The target is a Fic/DOC family protein from an unclassified Methanothrix: MEKLTEEKVTQIHDFLIAEMGGNPGIRDRATLYFLVEAINHEKDLFRKAAYALFLADRHPFWDGQKRTAFALADFILRENSYRFNRDDRTEIMRVIIRIAEYRCPEGEVIDAIAEWIKKKALMLE

The starting binder is a nanobody: QVQLVESGGGLVQAGDSLRLACAASGITDSILYMGWFRQAPGKEREYIARILILSGKTYYADSVKGRYTISRDNAKNTAYLQMNSLKPEDTANYYCAAILFDSLPRSWDDPDYWGQGTQVTVSS

This is the structural model for those sequences.
């Protein structure tokens, strides 16, 4: 699997801001760095995608956290021959919102989300 | 939509083992976790263990780590709690619980579904 870069995550974010509006740019570069490092350290595809959804909780950009989190997780899956089912978009967005509310250990939340993504993800043809 | 039915409780002596079962029925393919809680007389309900249904990964409260084992049989939609080296302090009503994928709670102490409970009594 190809390593994720801060530049790629920023490109995804900037594209979404250009489409939807909002304030572009990185709010917290250290937070972005550590998120990318956490994703790259995961060996399991579905755990990588689950970690990407935590972008919304980490808040590395000024705006567009939730949509960037979704798009990044989907990007990671697509680079590895998977994708989210479009029918699951509302449910995925609900999960992203709830990540900020969890009181459970982060690793357990990532375990649960990874299992859910593995069940829901579709293989590309 | 999900119903949980516990079984396997009863009266045992200190040092004995006991295996509880929780059969799930209804729309079970939405279940993320199954788990166990207990409530001793006059005490608050206590989390014990849970298992991720797809992978089988398990988590335990410190109070029971090493003595209890949670497992599942996905073909039967059933979770099990193996309790070893039972002590009088383990006397409680034991509840099965389930958490769904789309309901991911803020705390694992807030399951979506509960069973009715099964009593375990450990005499000295």

The site is mostly helical. The binder's CDR2 loop faces the target's acidic Glu108, Asp111 and Glu115, CDR1 lies by target Ala112 and Lys119, and CDR3 reaches from target Trp116 across to Arg98 and Arg103. Numbering is sequential along each chain, not by an antibody scheme. All structures and binding changes here are computed, not measured in a laboratory.

Each trial alters the running best, initially the starting nanobody. Replaced residues are always the binder's.

Problem: Trial 1 puts asparagine in place of Ser30, tryptophan in place of Phe101, glycine in place of Leu104 and tyrosine in place of Trp108. Phe101 rests on target Trp116 and Lys119, and Leu104 on target Val95. Does binding get worse or better?

Solution: Worse, by prediction, so the starting design stays. The variant has no reliable pose, and hence no contacts to explain the loss.

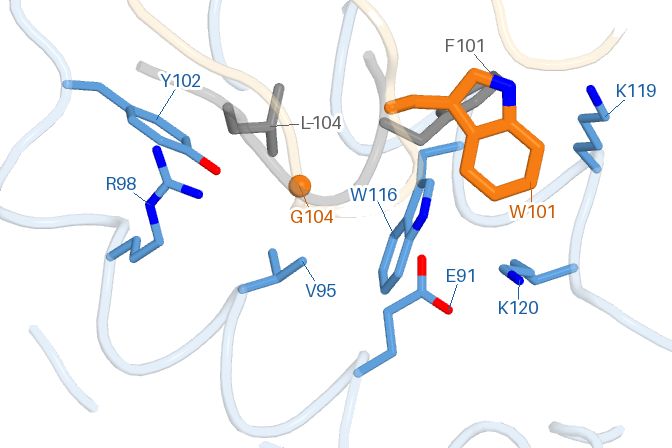
Tryptophan in place of Phe101 and glycine in place of Leu104 near target Val95 and Trp116, with old side chains gray, new ones orange and target residues blue. In every panel, a dashed line is a polar contact in that particular model; the text follows the consensus of the predictions, so the two can differ.

Problem: Trial 2 puts histidine in place of Tyr33, asparagine for Ser55, lysine for Tyr59 and leucine for Trp108. Ser55 hydrogen-bonds to target Glu115, and Tyr59 to target Asp111. What's the binding verdict?

Solution: Unfavorable: weaker predicted binding. Placement is uncertain, but removing hydroxyls that suit these carboxylates may contribute.

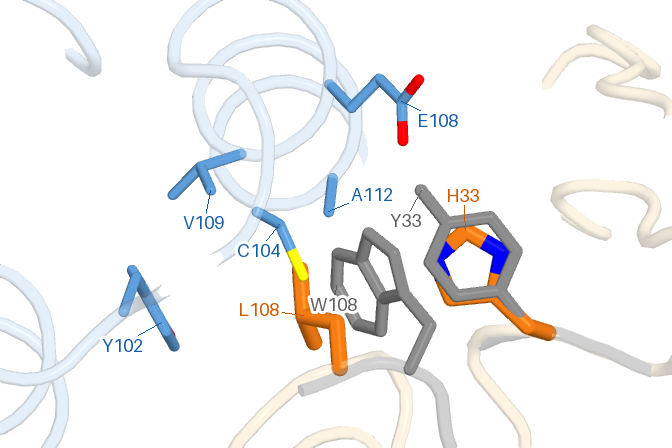
Leucine in place of Trp108 and histidine for Tyr33, overlaid on the earlier pose near target Glu108 and Ala112.

Problem: Trial 3 puts phenylalanine in place of Leu32, glutamine for Arg50, isoleucine for Ser55 and asparagine for Ser103. Arg50 forms a salt bridge with target Glu108. True or false: this costs some binding?

Solution: True, binding is predicted to fall, and no clear pose emerges. Neutral glutamine cannot keep the salt bridge, which is one possible cause.

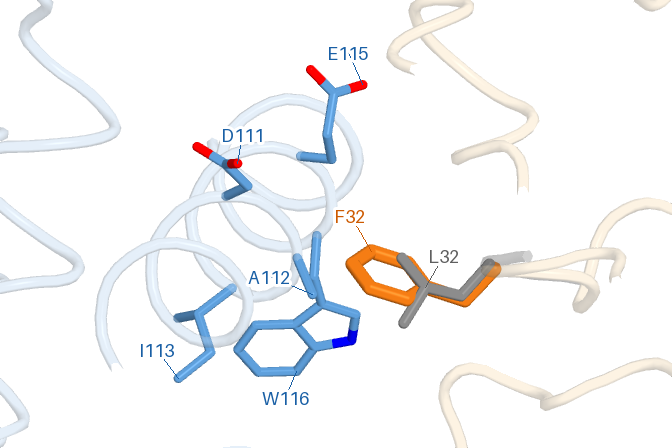
Phenylalanine in place of Leu32, overlaid on the earlier pose near target Ala112 and Glu115.

Problem: Trial 4 puts tyrosine in place of both Asp29 and Leu32, serine for Tyr59 and asparagine for Ser103. Leu32 nestles against target Ala112 and Glu115. Would this variant bind less well than the running best?

Solution: Yes, less well, as modelled. Its contacts are unresolved, though a bulky ring may fit poorly where leucine sits.

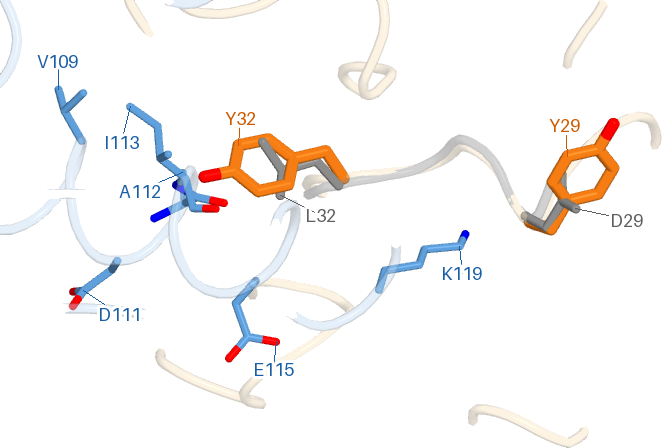
Tyrosines in place of Leu32 and Asp29, overlaid on the earlier pose near target Ala112 and Lys119.

Problem: Trial 5 puts tyrosine in place of both Asp29 and Trp108, glutamate for Leu32 and arginine for Leu54. Both leucines touch target Glu115, and Leu54 also meets target Lys119. How is the thermodynamic favorability of binding affected?

Solution: It is predicted to go down. The geometry is unsettled, but the new glutamate could repel target Glu115, and the arginine target Lys119.

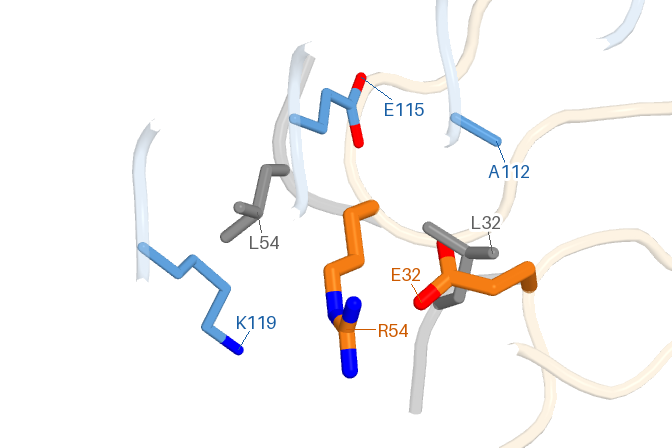
Arginine in place of Leu54 and glutamate for Leu32, near target Glu115 and Lys119.

Problem: Trial 6 puts phenylalanine in place of Asp29, tyrosine for Arg50, leucine for Phe101 and threonine for Ser103. Backbone hydrogen bonds link Asp29 to target Lys119 and Ser103 to target Arg98. Is binding worse or better?

Solution: Worse, the prediction says, with no dependable pose. Losing Arg50's pairing with target Glu108 is again a suspect.

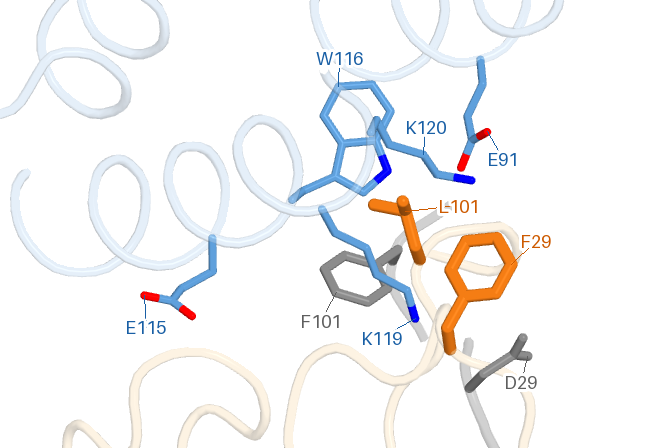
Leucine in place of Phe101 and phenylalanine for Asp29, overlaid on the earlier pose near target Trp116 and Lys119.

Problem: Trial 7 puts proline in place of Asp29, aspartate for Ser30, tryptophan for Tyr59 and tyrosine for Asp102. Asp102 lies against the target's similarly charged Glu91. What's the verdict on binding?

Solution: Unfavorable: computed binding weakens, and the arrangement is unclear. Any relief of repulsion is apparently outweighed.

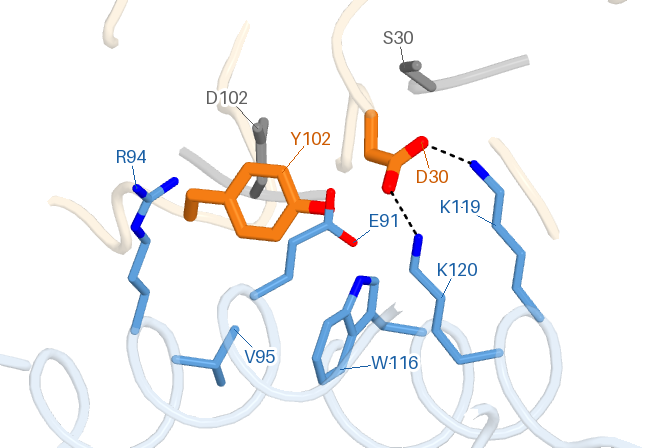
Tyrosine in place of Asp102 and aspartate for Ser30, near target Glu91, Arg94 and Lys119.

Problem: Trial 8 puts threonine in place of Ser30, phenylalanine for Leu32, asparagine for Asp102 and tyrosine for Ser107. The serines only graze target Lys119 and Cys104, respectively. True or false: binding suffers?

Solution: True, a loss is predicted. Without a trustworthy pose, crowding at binder position 32 remains a guess.

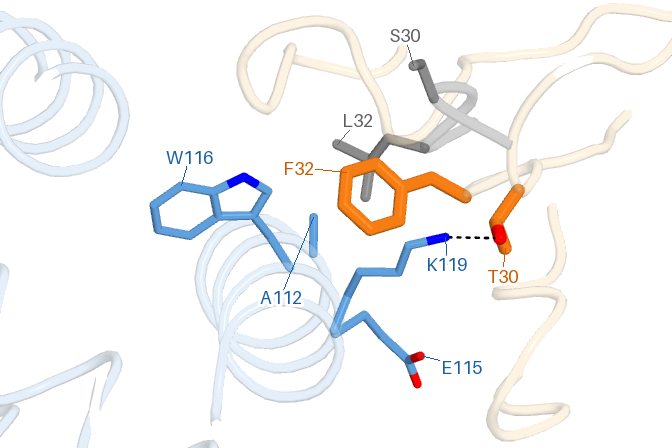
Phenylalanine in place of Leu32 and threonine for Ser30, near target Ala112 and Lys119.

Problem: Trial 9 puts phenylalanine in place of Leu32, lysine for Tyr59, aspartate for Ser103 and asparagine for Leu104. Tyr59 lies across target Glu108 and Asp111. Would this bind less well than the running best?

Solution: Yes, weaker binding is expected. The new contacts are unknown; lysine complements those acids in charge but may not replace the ring's packing.

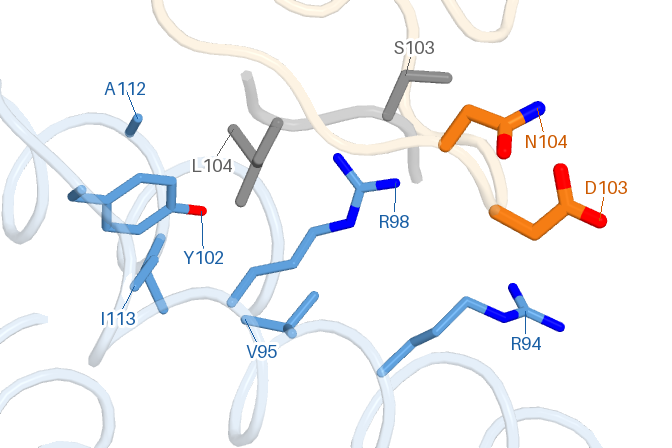
Asparagine in place of Leu104 and aspartate for Ser103, overlaid on the earlier pose near target Val95 and Arg98.

Problem: Trial 10 puts valine in place of Leu54, arginine for Leu104 and threonine for Arg106. Arg106 leans on target Glu101 and bonds backbone to backbone with target Arg103. What happens to the favorability of binding?

Solution: It drops in the model, leaving the pose in doubt. Short, neutral threonine may be a poorer partner for target Glu101.

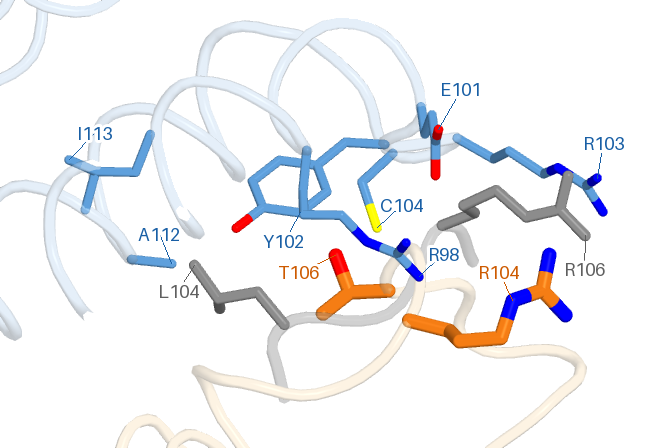
Threonine in place of Arg106 and arginine for Leu104, near target Arg98, Glu101 and Arg103.

Problem: Trial 11 puts tyrosine in place of each of Arg50, Ser55 and Phe101, and lysine for Tyr59. The replaced CDR2 residues engage target Glu108, Asp111 and Glu115. Does binding get worse or better?

Solution: Worse, as computed. No firm pose appears, but disrupting polar contacts all along this acidic stretch is plausibly costly.

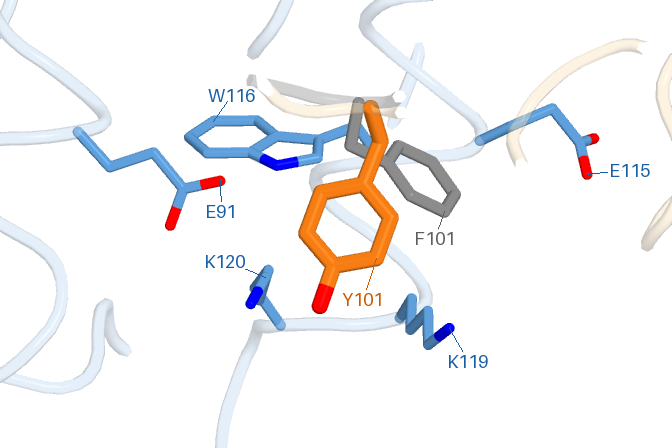
Tyrosine in place of Phe101, overlaid on the earlier pose near target Trp116 and Lys119.

Problem: Trial 12 puts glutamine in place of Asp29, glycine for Ser55 and aspartate for Pro105. Ser55 bonds to target Glu115, while Pro105 brushes target Arg98 and Tyr102. What's the binding verdict?

Solution: Unfavorable: weaker modelled binding, with uncertain placement. Glycine lacks serine's hydroxyl and might also loosen CDR2.

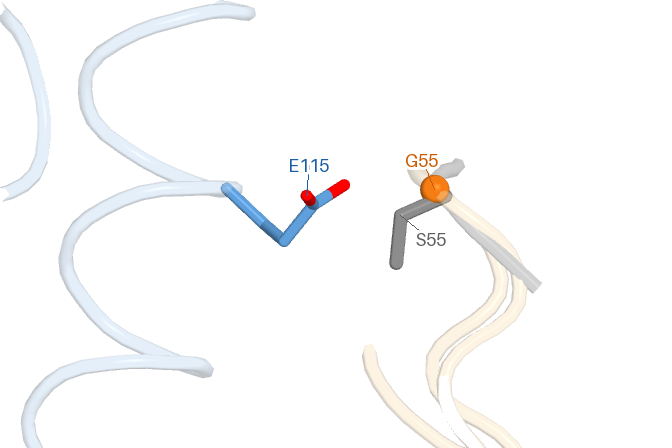
Glycine in place of Ser55, overlaid on the earlier pose beside target Glu115.

Problem: Trial 13 puts glutamate in place of Ser103, arginine for Leu104 and threonine for Arg106. Ser103 and Leu104 make backbone hydrogen bonds with target Arg98. True or false: some binding is lost?

Solution: True, according to the prediction. Contacts cannot be assigned, but the substitutions shared with trial 10 are candidates, separately or together.

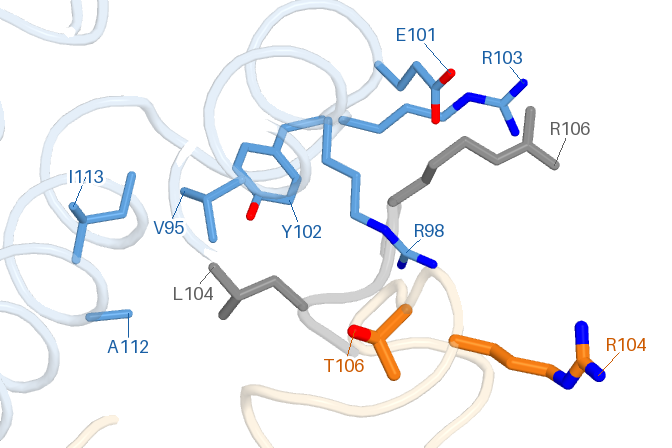
Threonine in place of Arg106 and arginine for Leu104, overlaid on the earlier pose near target Arg98 and Glu101.

Problem: Trial 14 puts tyrosine in place of Leu54, arginine for Leu104 and threonine for Arg106. Leu54 sits against target Glu115 and Lys119. Would this bind less well than the running best?

Solution: Yes, by prediction, and it finds no convincing pose. The same CDR3 pair keeps losing with different companions, which suggests the trouble lies within it.

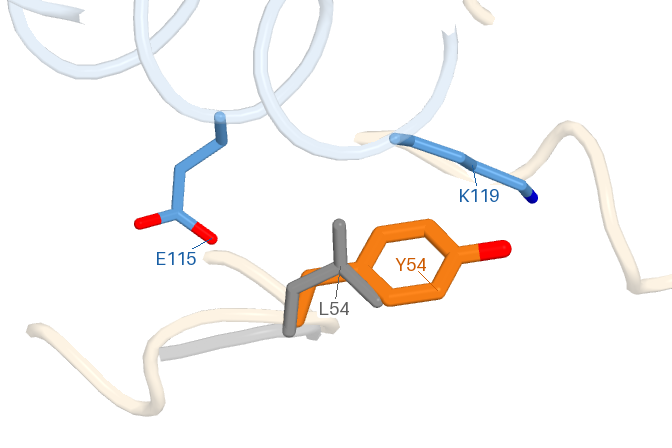
Tyrosine in place of Leu54, overlaid on the earlier pose near target Glu115 and Lys119.

Problem: Trial 15 puts valine in place of Tyr33, methionine for Ser55, phenylalanine for Tyr59 and arginine for Leu104. Tyr33 covers target Ala112. How does the favorability of binding respond?

Solution: It is computed to decline. The structure is doubtful, but the hydroxyls that bond to target Asp111 and Glu115 are gone, which may matter.

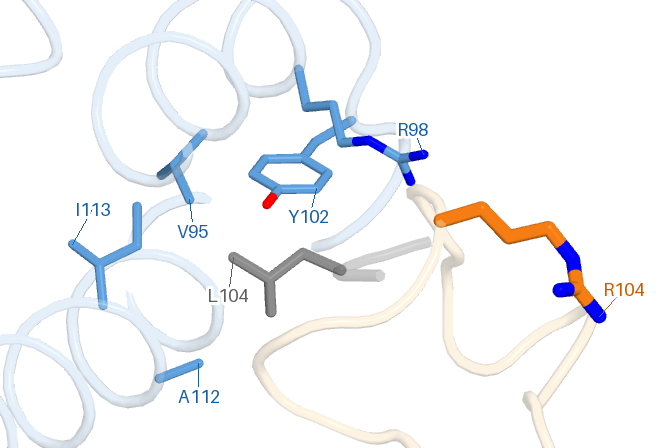
Arginine in place of Leu104, overlaid on the earlier pose near target Val95 and Arg98.

Problem: Trial 16 puts tyrosine in place of Phe101, arginine in place of Leu104 and valine in place of Pro105. Phe101 rests on target Trp116 and Lys119, Leu104 meets target Val95 and Arg98, and Pro105 makes only glancing contact. Is binding worse or better?

Solution: Far better, by prediction, and this becomes the running best. Binder Tyr101 keeps the ring's contacts and adds packing on target Glu115. Binder Arg104 sits near the like-charged target Arg98, and binder Val105 skims target Tyr102.

The binder's unchanged Asp102 gains a salt bridge to target Arg94, packing on target Val95 and a backbone hydrogen bond to target Arg98. Removing proline may let CDR3 settle differently, though no substitution can be credited alone. Since Arg104 is acceptable here, replacing binder Arg106 looks the likelier fault in trials 10, 13 and 14.

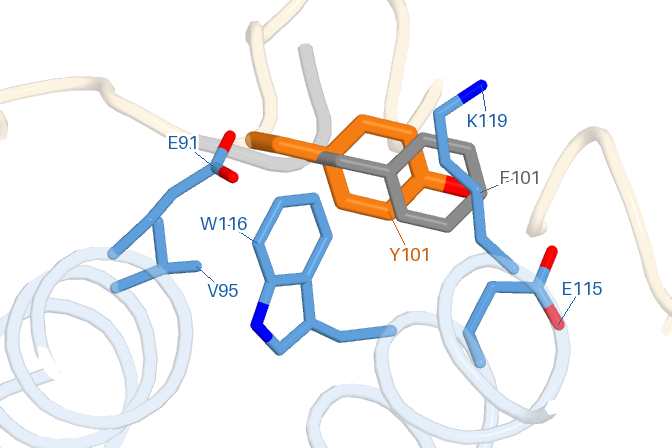
Tyrosine in place of Phe101, near target Glu115, Trp116 and Lys119.

Problem: Trial 17 puts aspartate in place of Tyr59 and lysine in place of both Tyr101 and Arg104. Tyr59 contacts target Glu108 and Asp111, and Tyr101 lies on target Glu115, Trp116 and Lys119. What's the binding verdict?

Solution: Unfavorable: far weaker predicted binding, so the trial 16 design stays. No pose is secure, but both rings are lost, and the aspartate could repel the target's acids, while binder Lys101 could repel target Lys119.

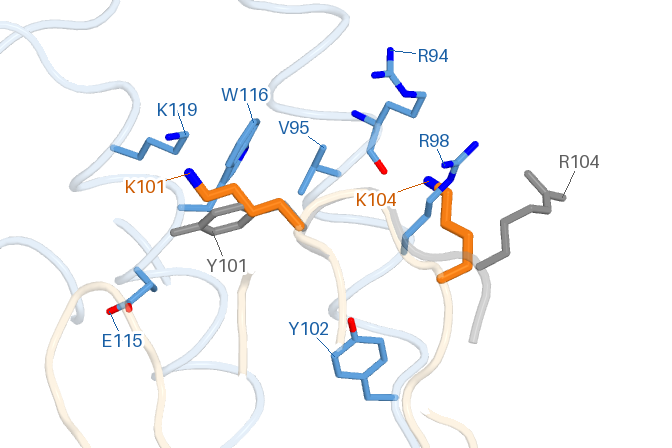
Lysines in place of Tyr101 and Arg104, overlaid on the earlier pose near target Arg98, Trp116 and Lys119.

Problem: Trial 18 puts aspartate in place of Ser30, leucine for Ile53, alanine for Thr58 and tyrosine for Trp108. In the running best, Ile53 makes a backbone hydrogen bond to target Glu115, and the others have no lasting contact. True or false: this costs some binding?

Solution: False; predicted binding improves, and all four substitutions are kept. Binder Leu53 preserves the backbone bond and Tyr108 just reaches target Cys104, while binder Asp30 and Ala58 lack steady partners. Binder Arg104 now packs against target Arg98, which may help, but these small changes do not clearly explain the gain.

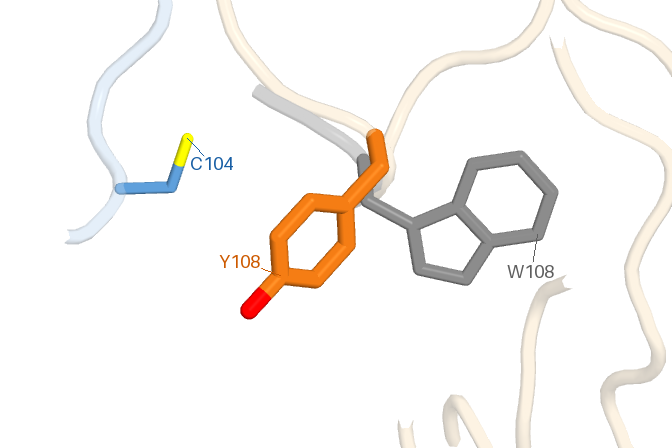
Tyrosine in place of Trp108, near target Cys104.

The best design overall combines the substitutions of trials 16 and 18: QVQLVESGGGLVQAGDSLRLACAASGITDDILYMGWFRQAPGKEREYIARILLLSGKAYYADSVKGRYTISRDNAKNTAYLQMNSLKPEDTANYYCAAILYDSRVRSYDDPDYWGQGTQVTVSS

It is predicted to bind far better than the start, with moderate confidence in the modelled interface.

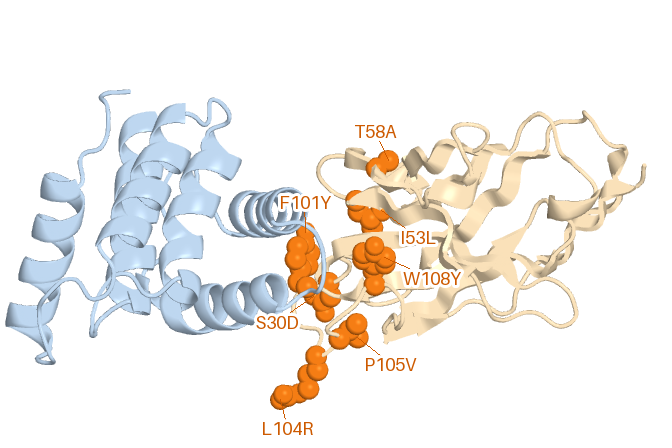
The whole final complex, with the target pale blue, the binder pale orange and side chains that differ from the start as orange spheres.

Because substitutions always come in groups, preferences at single positions are inferences. Along the target's acidic stretch, the predictions favor positive charges and hydroxyls: binder Arg50 for target Glu108, binder Lys57 and Tyr59 for target Asp111, and binder Ser55 and its neighboring backbone for target Glu115. Leucines at binder positions 32, 52 and 54 supply packing around target Ala112 and Glu115.

In CDR3, they favor an aromatic ring at 101 against target Trp116 and Lys119, ideally tyrosine accompanied by binder Arg104 and Val105. The final model also pairs an acid at 102 with target Arg94 and Arg98, and arginine at 106 with target Glu101, through salt bridges.

The predictions argue against rings or an acid at binder position 32, threonine at 106, and giving up the binder's Asp29, Arg50, Ser55 or Tyr59: every variant with such a change is predicted to bind less well.